Interviewer: What is the target, and where does the binder sit?

Designer: It is a helix-turn-helix transcriptional regulator from Enterobacterales. The binder, a nanobody, is modelled on a mostly helical site that combines the target's N-terminal stretch with its C-terminal half. All structures here, and all verdicts on whether an edit strengthens, weakens or maintains binding, are computed rather than measured.

Interviewer: The target sequence is: MTAYELRLWRCGMGWTQERASEELGVSFPTYKRMELKRNGKLPATIPLTVEYATTTLTLKAMLQGFHQMNKAQVLIQLQQILSGDRNDT

The starting nanobody is: EVQLVESGGGLVQPGGSLRLSCAASGFTSNYNYSSWVRQAPGKGLEWVATISDRSGYTDYVDSVKGRFTISRDNAKKSLYLQMNSLRAEDTAVYYCAKSFYYPRSGNYAYRGQGTLVTVSS

Folding the sequences together gives this model.
């Protein structure tokens, strides 16, 4: 997961950086550094644990609308979420 | 039933403009993202543009930046793609798609039937 992809995830959730840091259980300064293309030394690396947490939080958001989806819609969205989290390596 | 219906495609000369529409019906919850993807003849799906439904953040594939604009109409639950300065390479069937997770590739399991855009002299 890249800093850009993390920002996309947060924008999709509709959250501020501060709110996203609280939901991920990281400090606000740590979260801000993760969204930088460059942190002033080296490009930030997003921990795999953070990547999995973003997936979990996305699944929680989907479940709030679950009863309004049919089985096929649920399967499509699950495939998208789980496929989007997989690293090709 | 959730349905996505694309419209507004057609034949246009290079340098011309088209505006695509996507009508969403049956949606009772907000997805996180709305996207346009396209499939050129003999090629796979290519991601074109995304808008985040809650924040309005937009992003585009590099080949269309500055020419295409993605937008929404909240009242009509509609998605639009304004395409300017069209090129022959933009010829494709265009699809709209909705998702809870940000796009990583042009592969989308859920999309409408598509609308054909042909850019030819």
């Amino acid at each position: 997961m890249t800093a850009y992809e993390l920002r996309l995830w947060r924008c999709g959730m509709g959250w501020t950086q501060e709110r996203a840091s609280e939901e991920l259980g990281v400090s606000f300064p740590t979260y801000k550094r993760m969204e930088l293309k460059r942190n002033g030394k080296l490009p930030a690396t997003i921990p795999l644990t953070v990547e999995y947490a973003t997936t979990t939080l996305t699944l929680k958001a989907m479940l709030q609308g679950f009863h309004q989806m049919n089985k096929a819609q649920v399967l499509i969205q699950l495939q998208q979420i789980l496929s989007g989290d997989r690293n090709d390596t | 039933e959730v349905q996505l219906v694309e419209s507004g495609g057609g034949l246009v000369q290079p340098g011309g403009s088209l505006r695509l529409s996507c009508a969403a019906s049956g949606f009772t919850s907000n997805y996180n993202y709305s996207s346009w993807v396209r499939q050129a003849p003999g090629k796979g799906l290519e991601w074109v543009a995304t808008i985040s439904d809650r924040s309005g953040y937009t992003d585009y594939v590099d080949s269309v930046k500055g020419r295409f604009t993605i937008s929404r109409d909240n009242a009509k639950k509609s998605l639009y793609l304004q395409m300017n300065s069209l090129r022959a390479e933009d010829t494709a069937v265009y699809y709209c798609a909705k998702s809870f997770y940000y796009p990583r590739s042009g592969n989308y399991a859920y999309r409408g039937q598509g609308t054909l855009v042909t850019v030819s002299s």

What does p.Asp59Arg do?

Designer: Binder Asp59, in CDR2, hydrogen-bonds to target Tyr4. The edit is predicted to improve binding, so this design becomes the current lead. Arginine gives up that bond and rests against target Leu8, probably because its long hydrocarbon stem suits a nonpolar neighbour.

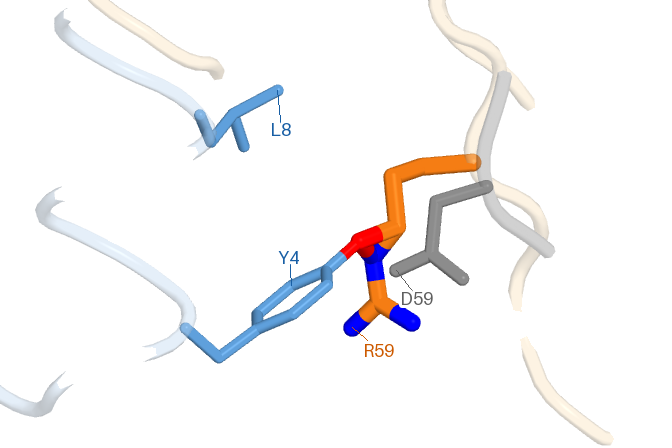
The p.Asp59Arg edit, with the old side chain gray, the new one orange, and target Tyr4 and Leu8 blue. Here and below, any dashes link polar atoms that lie close in one sampled model; the description keeps to bonds found in a majority of the models.

Interviewer: What about p.Tyr108Phe/p.Tyr110Gln in CDR3?

Designer: Binder Tyr108 has no lasting target contact, while Tyr110 touches and hydrogen-bonds to target Gln73. This design is predicted to bind much better, and both edits carry forward. Phe108 stays off the target, and Gln110 only grazes target Gln73, Ile76 and Gln77. These contacts neither explain the gain nor show which edit supplies it.

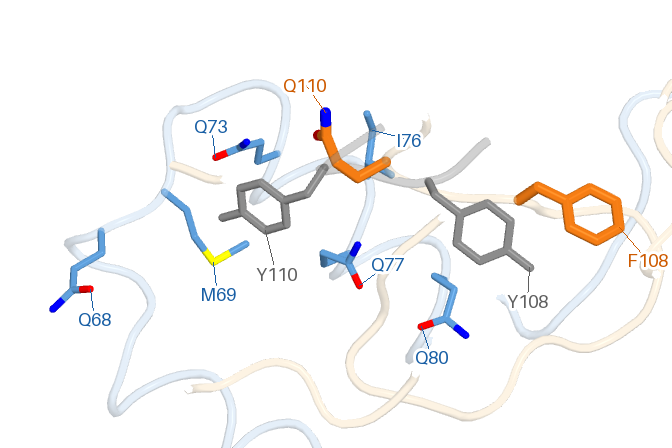
The p.Tyr108Phe/p.Tyr110Gln edits, with target Gln73, Ile76 and Gln77.

Interviewer: And p.Ser105Leu, in the same loop?

Designer: Binder Ser105 makes no consistent contact. Predicted binding is reduced, so serine stays. Leucine finds no partner either, and binder Phe100 loses contact with target Ile81, hinting at an indirect effect on the loop.

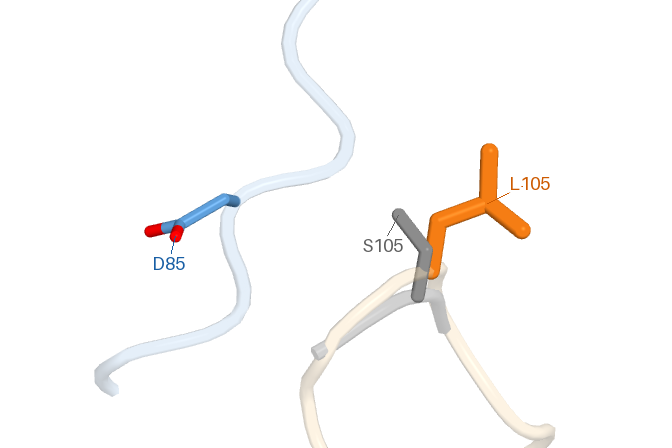
The p.Ser105Leu edit, with target Asp85.

Interviewer: How does p.Ser55Asn/p.Arg59Asp fare?

Designer: In CDR2, Ser55 touches target Cys11 and hydrogen-bonds to its backbone, while Arg59 lies against target Tyr4 and Leu8. The pair is expected to hurt considerably and is dropped. Asp59 forms a salt bridge with target Arg7, but Asn55 hardly reaches the target, and binder Arg54 loses its bond to target Gly12. The loop seems less well seated, though either edit could be responsible.

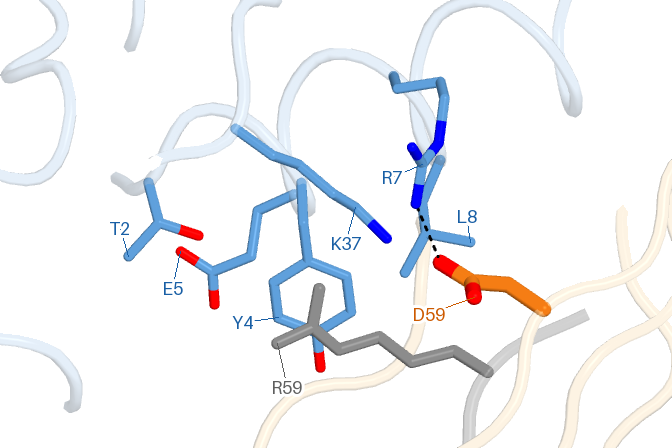
The p.Arg59Asp edit, with target Tyr4, Glu5, Arg7 and Leu8.

Interviewer: What happens with p.Tyr57Glu/p.Arg104Asn?

Designer: Tyr57 in CDR2 covers target Arg7, Leu8 and Cys11, and Arg104 in CDR3 hydrogen-bonds to the backbone of target Gln80. Predicted binding is greatly reduced, and the current lead stands. The variant cannot be placed reliably on the target. A charge facing nonpolar atoms could be costly, as could shortening the arginine.

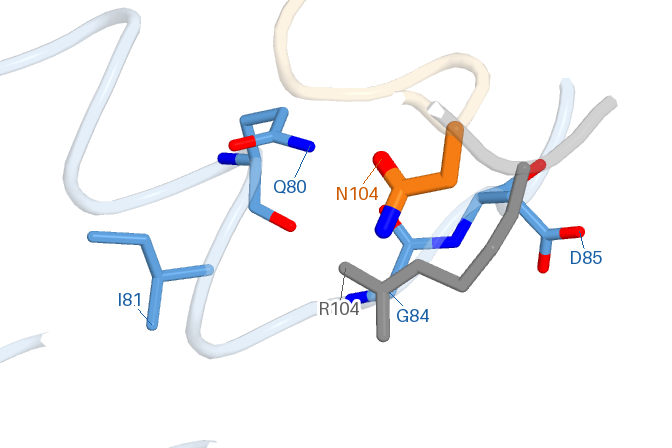
The p.Arg104Asn edit, laid onto the earlier design's pose, with target Gln80, Ile81, Gly84 and Asp85.

Interviewer: And p.Tyr57Leu?

Designer: This replaces the same ring over target Arg7, Leu8 and Cys11. It is expected to help, and it joins the current lead. Leucine keeps those partners and adds target Tyr4. The backbone of binder Thr58 now hydrogen-bonds to that tyrosine, and binder Arg59 forms a salt bridge with target Glu5. A compact nonpolar side chain may let CDR2 settle more snugly on the helix.

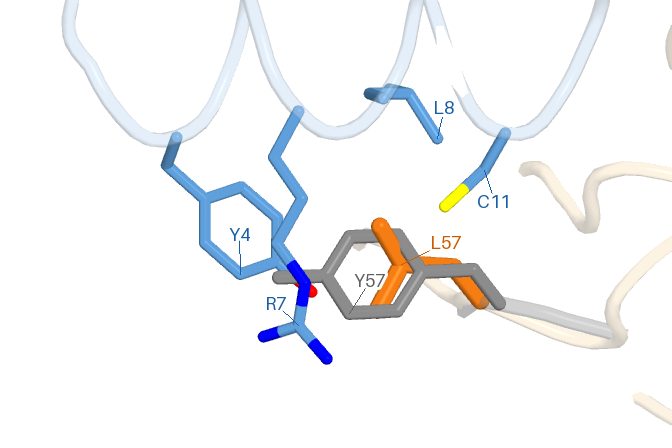
The p.Tyr57Leu edit, with target Tyr4, Arg7, Leu8 and Cys11.

Interviewer: What does p.Tyr31Asn do in CDR1?

Designer: Binder Tyr31 only brushes target Met69 and Gln77. The design is predicted to bind much worse, so tyrosine remains. Asn31 skims target Gln77, while binder Glu1, Lys98 and Tyr101 lose backbone hydrogen bonds to target Gln68, Gln77 and Gln80, respectively. The tyrosine may therefore support the surrounding binder structure.

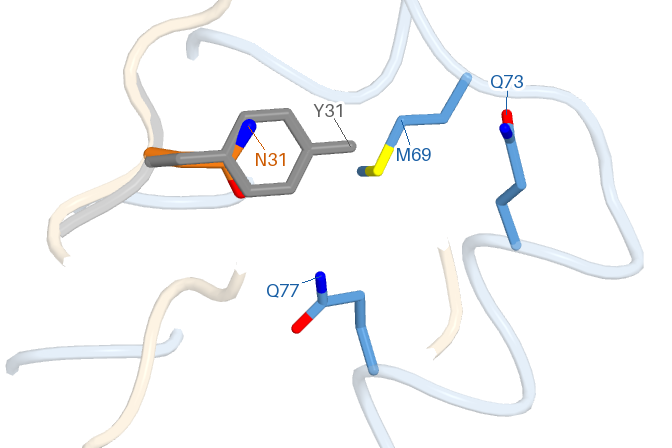
The p.Tyr31Asn edit, with target Met69, Gln73 and Gln77.

Interviewer: How about p.Tyr102Met?

Designer: Tyr102 in CDR3 nestles among target Met1, Glu5, Leu8 and Trp9, with a backbone hydrogen bond to target Gln80. The edit is predicted to be very harmful and is discarded. Methionine retains only Glu5 and Leu8 of those partners, and binder Tyr101 also lets go of target Trp9. A flexible chain probably cannot replace the ring's broad face.

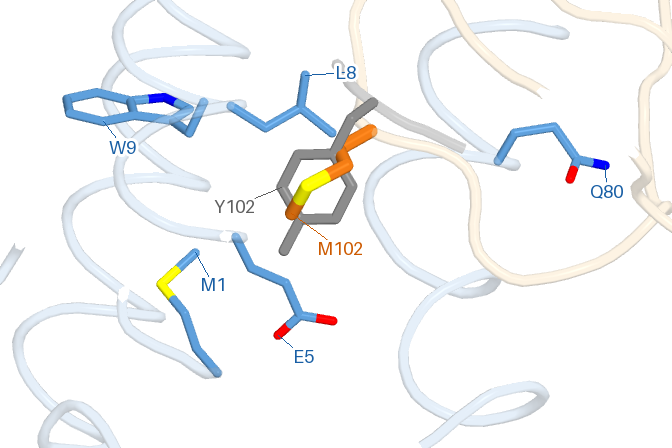
The p.Tyr102Met edit, with target Met1, Glu5, Leu8, Trp9 and Gln80.

Interviewer: And p.Tyr33Phe/p.Ser52Ile?

Designer: Tyr33 in CDR1 touches target Leu8 and Gly12 and hydrogen-bonds to the target backbone at Leu8 and Trp9. Ser52 in CDR2 touches target Cys11. Predicted binding falls sharply, and neither edit is kept. Phe33 preserves the packing without the bonds, Ile52 adds target Leu8, and binder Arg59 loses its salt bridge. The missing hydroxyl, crowding by isoleucine, or both could account for it.

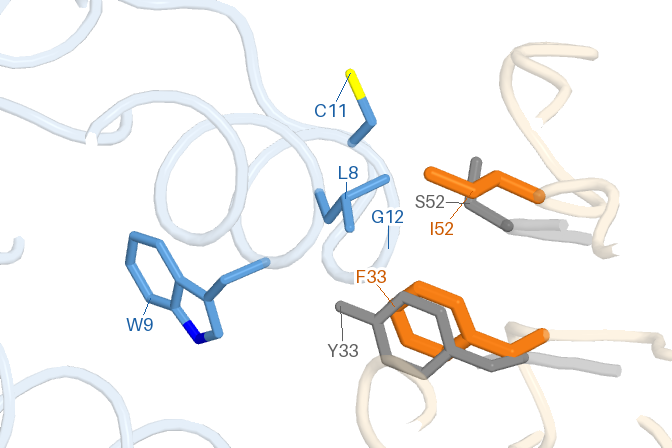
The p.Tyr33Phe/p.Ser52Ile edits, with target Leu8, Trp9, Cys11 and Gly12.

Interviewer: What comes of p.Asn30Gln?

Designer: Asn30 in CDR1 makes glancing contact with target Gln64 and Gly65. Predicted binding is essentially unchanged, and the current lead keeps asparagine. Glutamine is just as loosely placed by target Ala61 and Gly65, suggesting that neither amide contributes much.

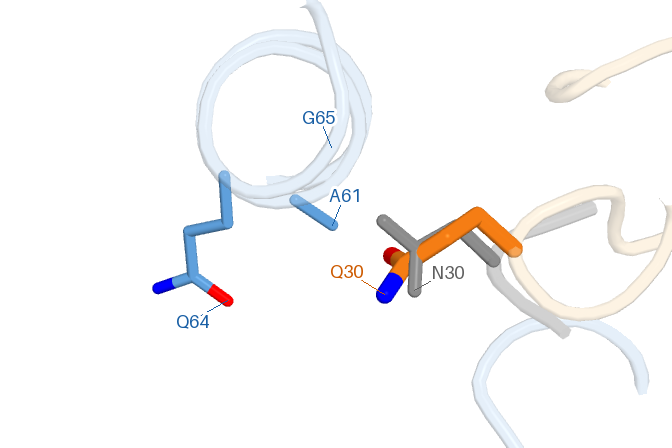
The p.Asn30Gln edit, with target Ala61, Gln64 and Gly65.

Interviewer: What about p.Tyr102Phe?

Designer: Binder Tyr102 again starts against target Met1, Glu5, Leu8 and Trp9. The swap is predicted to be harmless, but offers no clear gain and is not adopted. Phenylalanine keeps those contacts and the backbone bond to target Gln80. Set beside methionine, this suggests that the ring matters and the hydroxyl is dispensable.

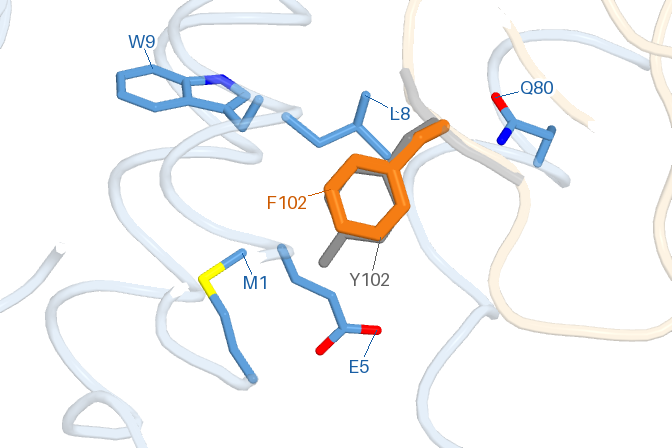
The p.Tyr102Phe edit, with target Met1, Glu5, Leu8, Trp9 and Gln80.

Interviewer: And p.Arg104Pro?

Designer: In the current lead, Arg104 hydrogen-bonds to target Ser83 and the target backbone at Gln80 and Ile81. Proline is predicted to impair binding severely, so arginine stays. No dependable binding arrangement emerges. Proline cannot donate those bonds and restricts the backbone, so it may also distort CDR3.

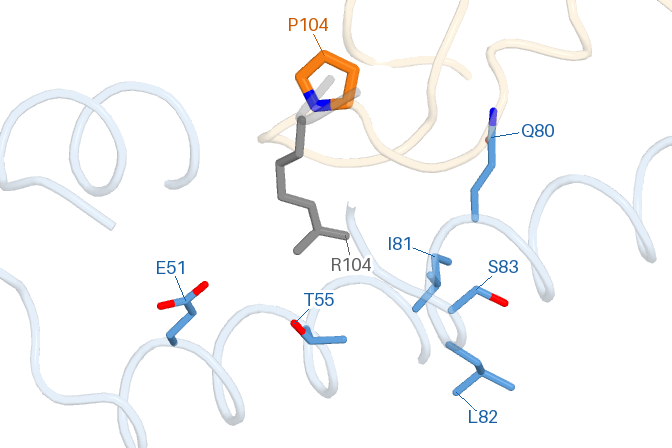
The p.Arg104Pro edit, with target Gln80, Ile81 and Ser83.

Interviewer: How does p.Tyr31Leu/p.Phe100Met compare?

Designer: Binder Tyr31 lightly touches target Met69 and Gln77. Phe100 in CDR3 presses on both and on target Met62, with a backbone bond to Gln77. This design is predicted to bind far worse and is set aside. Leu31 meets target Gln77 and Met100 adds target Phe66 and Ile81, but binder Glu1 loses its bond to target Gln68. More contacts need not mean a better fit, and either lost ring could matter.

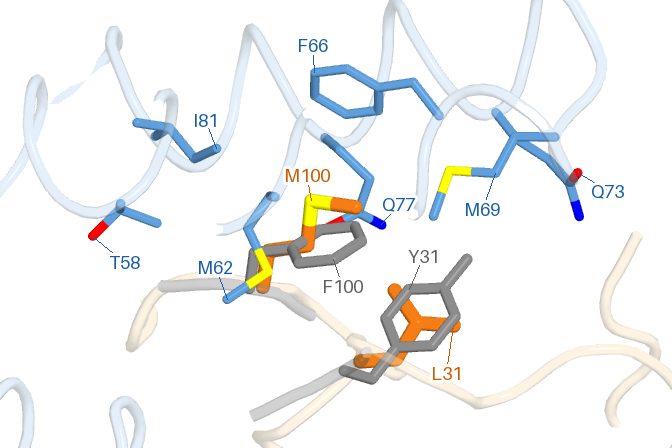
The p.Tyr31Leu/p.Phe100Met edits, with target Met62, Phe66, Met69, Gln77 and Ile81.

Interviewer: What does p.Leu57Val do?

Designer: Binder Leu57 sits against target Tyr4, Arg7, Leu8 and Cys11. Predicted binding stays about level, and leucine is retained. Valine reaches all but Tyr4, so a smaller branched hydrocarbon apparently covers enough of this patch.

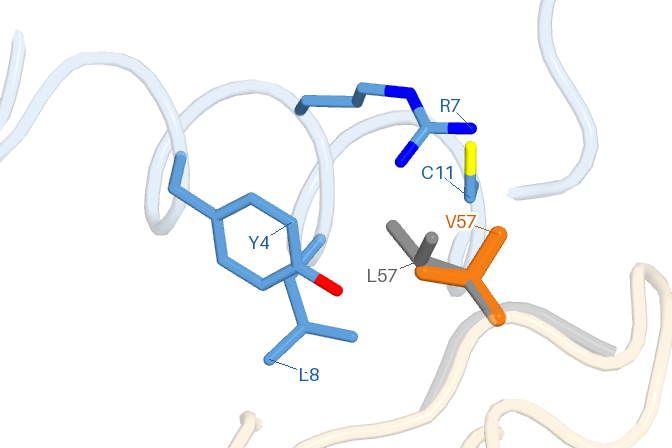
The p.Leu57Val edit, with target Tyr4, Arg7, Leu8 and Cys11.

Interviewer: And p.Tyr33Arg/p.Ser52Phe?

Designer: Binder Tyr33 bonds to the target backbone at Leu8 and Trp9, and binder Ser52 adjoins target Cys11. Together the edits are expected to hurt badly, leaving the current lead in place. The nanobody shifts, with Arg33 just grazing target Asn87 and Thr89, and Phe52 lying on target Leu8 and Gly12. The new ring may take over the tyrosine's space without supplying its bonds, though the edits' effects cannot be separated.

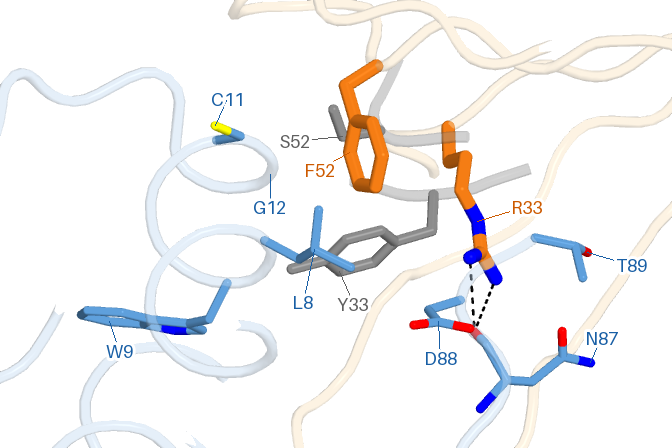
The p.Tyr33Arg/p.Ser52Phe edits, with target Leu8, Gly12, Asn87 and Thr89.

Interviewer: What happens with p.Arg54Asn?

Designer: Arg54 in CDR2 hydrogen-bonds to the backbone of target Gly12 and lies over target Gly14. Predicted binding is much reduced, so the edit is dropped. Asparagine scarcely touches target Cys11, Gly12 and Gly14, and is probably too short to reproduce the bond.

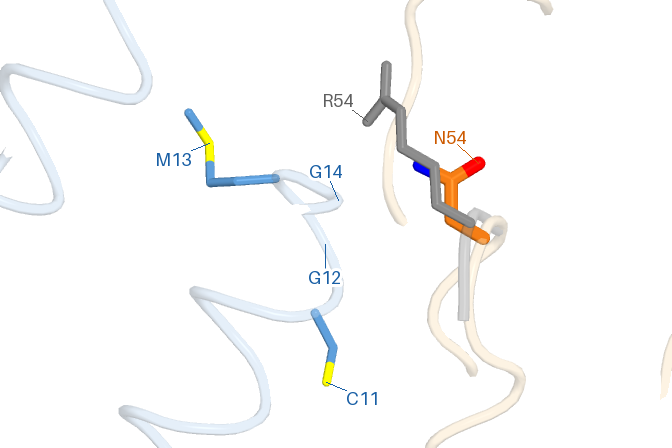
The p.Arg54Asn edit, with target Cys11, Gly12, Met13 and Gly14.

Interviewer: How about p.Tyr31Phe/p.Leu57Ser?

Designer: Binder Tyr31 skims target Met69 and Gln77, while binder Leu57 spans target Tyr4, Arg7, Leu8 and Cys11. The combination is predicted to be very harmful and is not kept. Phe31 rests on target Gln77, Ser57 retains only target Cys11, and binder Thr58 and Arg59 lose their bonds to target Tyr4 and Glu5. Lost CDR2 packing is a plausible cause, but this design alone cannot assign it.

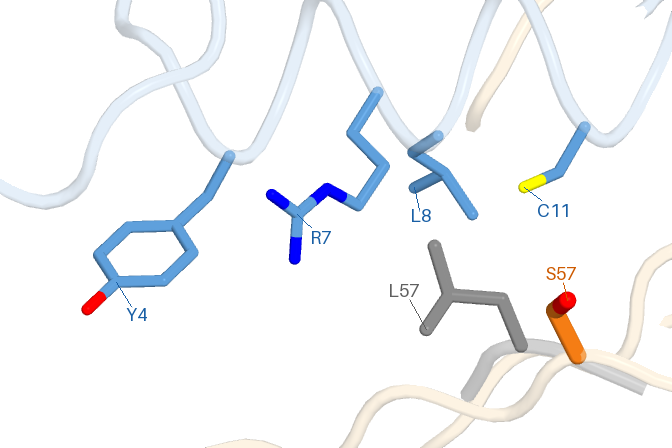
The p.Leu57Ser edit of this pair, with target Tyr4, Arg7, Leu8 and Cys11.

Interviewer: And p.Leu57Ser by itself?

Designer: Leucine starts on that same patch. Serine alone is predicted to impair binding greatly, so leucine stays. Again it touches only target Cys11, and here binder Tyr101 and Tyr102 lose their backbone bonds to target Gln80. This edit suffices for a large loss, probably by uncovering nonpolar surface, while the effect of p.Tyr31Phe remains unknown.

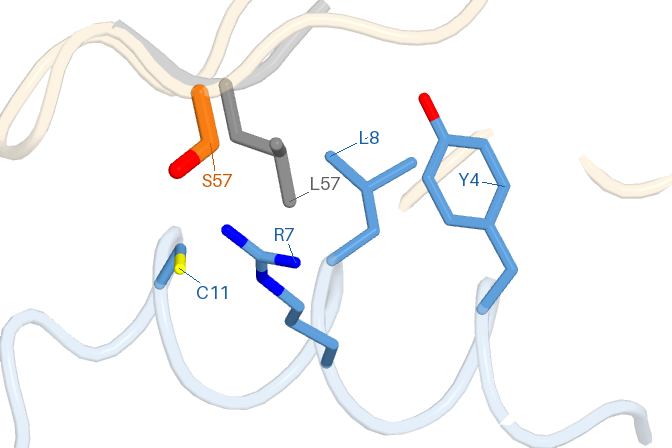
The p.Leu57Ser edit alone, with target Tyr4, Arg7, Leu8 and Cys11.

Interviewer: Which design comes out best overall?

Designer: The one carrying p.Tyr57Leu/p.Asp59Arg/p.Tyr108Phe/p.Tyr110Gln. It is predicted to bind far better than the starting nanobody, with a confidently modelled interface.

Its sequence is: EVQLVESGGGLVQPGGSLRLSCAASGFTSNYNYSSWVRQAPGKGLEWVATISDRSGLTRYVDSVKGRFTISRDNAKKSLYLQMNSLRAEDTAVYYCAKSFYYPRSGNFAQRGQGTLVTVSS

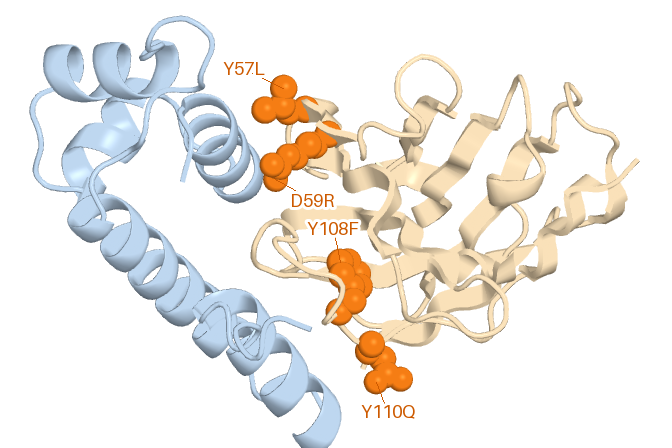
The whole final complex, with the target pale blue, the binder pale orange, and side chains that differ from the start as orange spheres.

Interviewer: So what does this target want from a binder?

Designer: Along the target's N-terminal helix, the predictions favor a branched nonpolar side chain, leucine or valine, at binder position 57, and arginine at 59 beside target Glu5 and Leu8. Binder position 102 suits an aromatic ring, tyrosine or phenylalanine, against target Leu8 and Trp9. They also favor hydrogen bonds to the target backbone, most clearly from binder Arg54 and probably from Arg104 and Tyr33.

On the target's C-terminal side, they favor keeping binder Tyr31 despite its light contact, and Phe108 with Gln110 as a pair. Binder Phe100 and Tyr101 supply much of the packing there, though neither is changed alone.

As for what to avoid in the binder, they argue against serine at 57, asparagine at 31 or 54, methionine at 102, proline at 104 and leucine at 105. Bulk at 52 is also suspect, but appears only alongside the loss of Tyr33.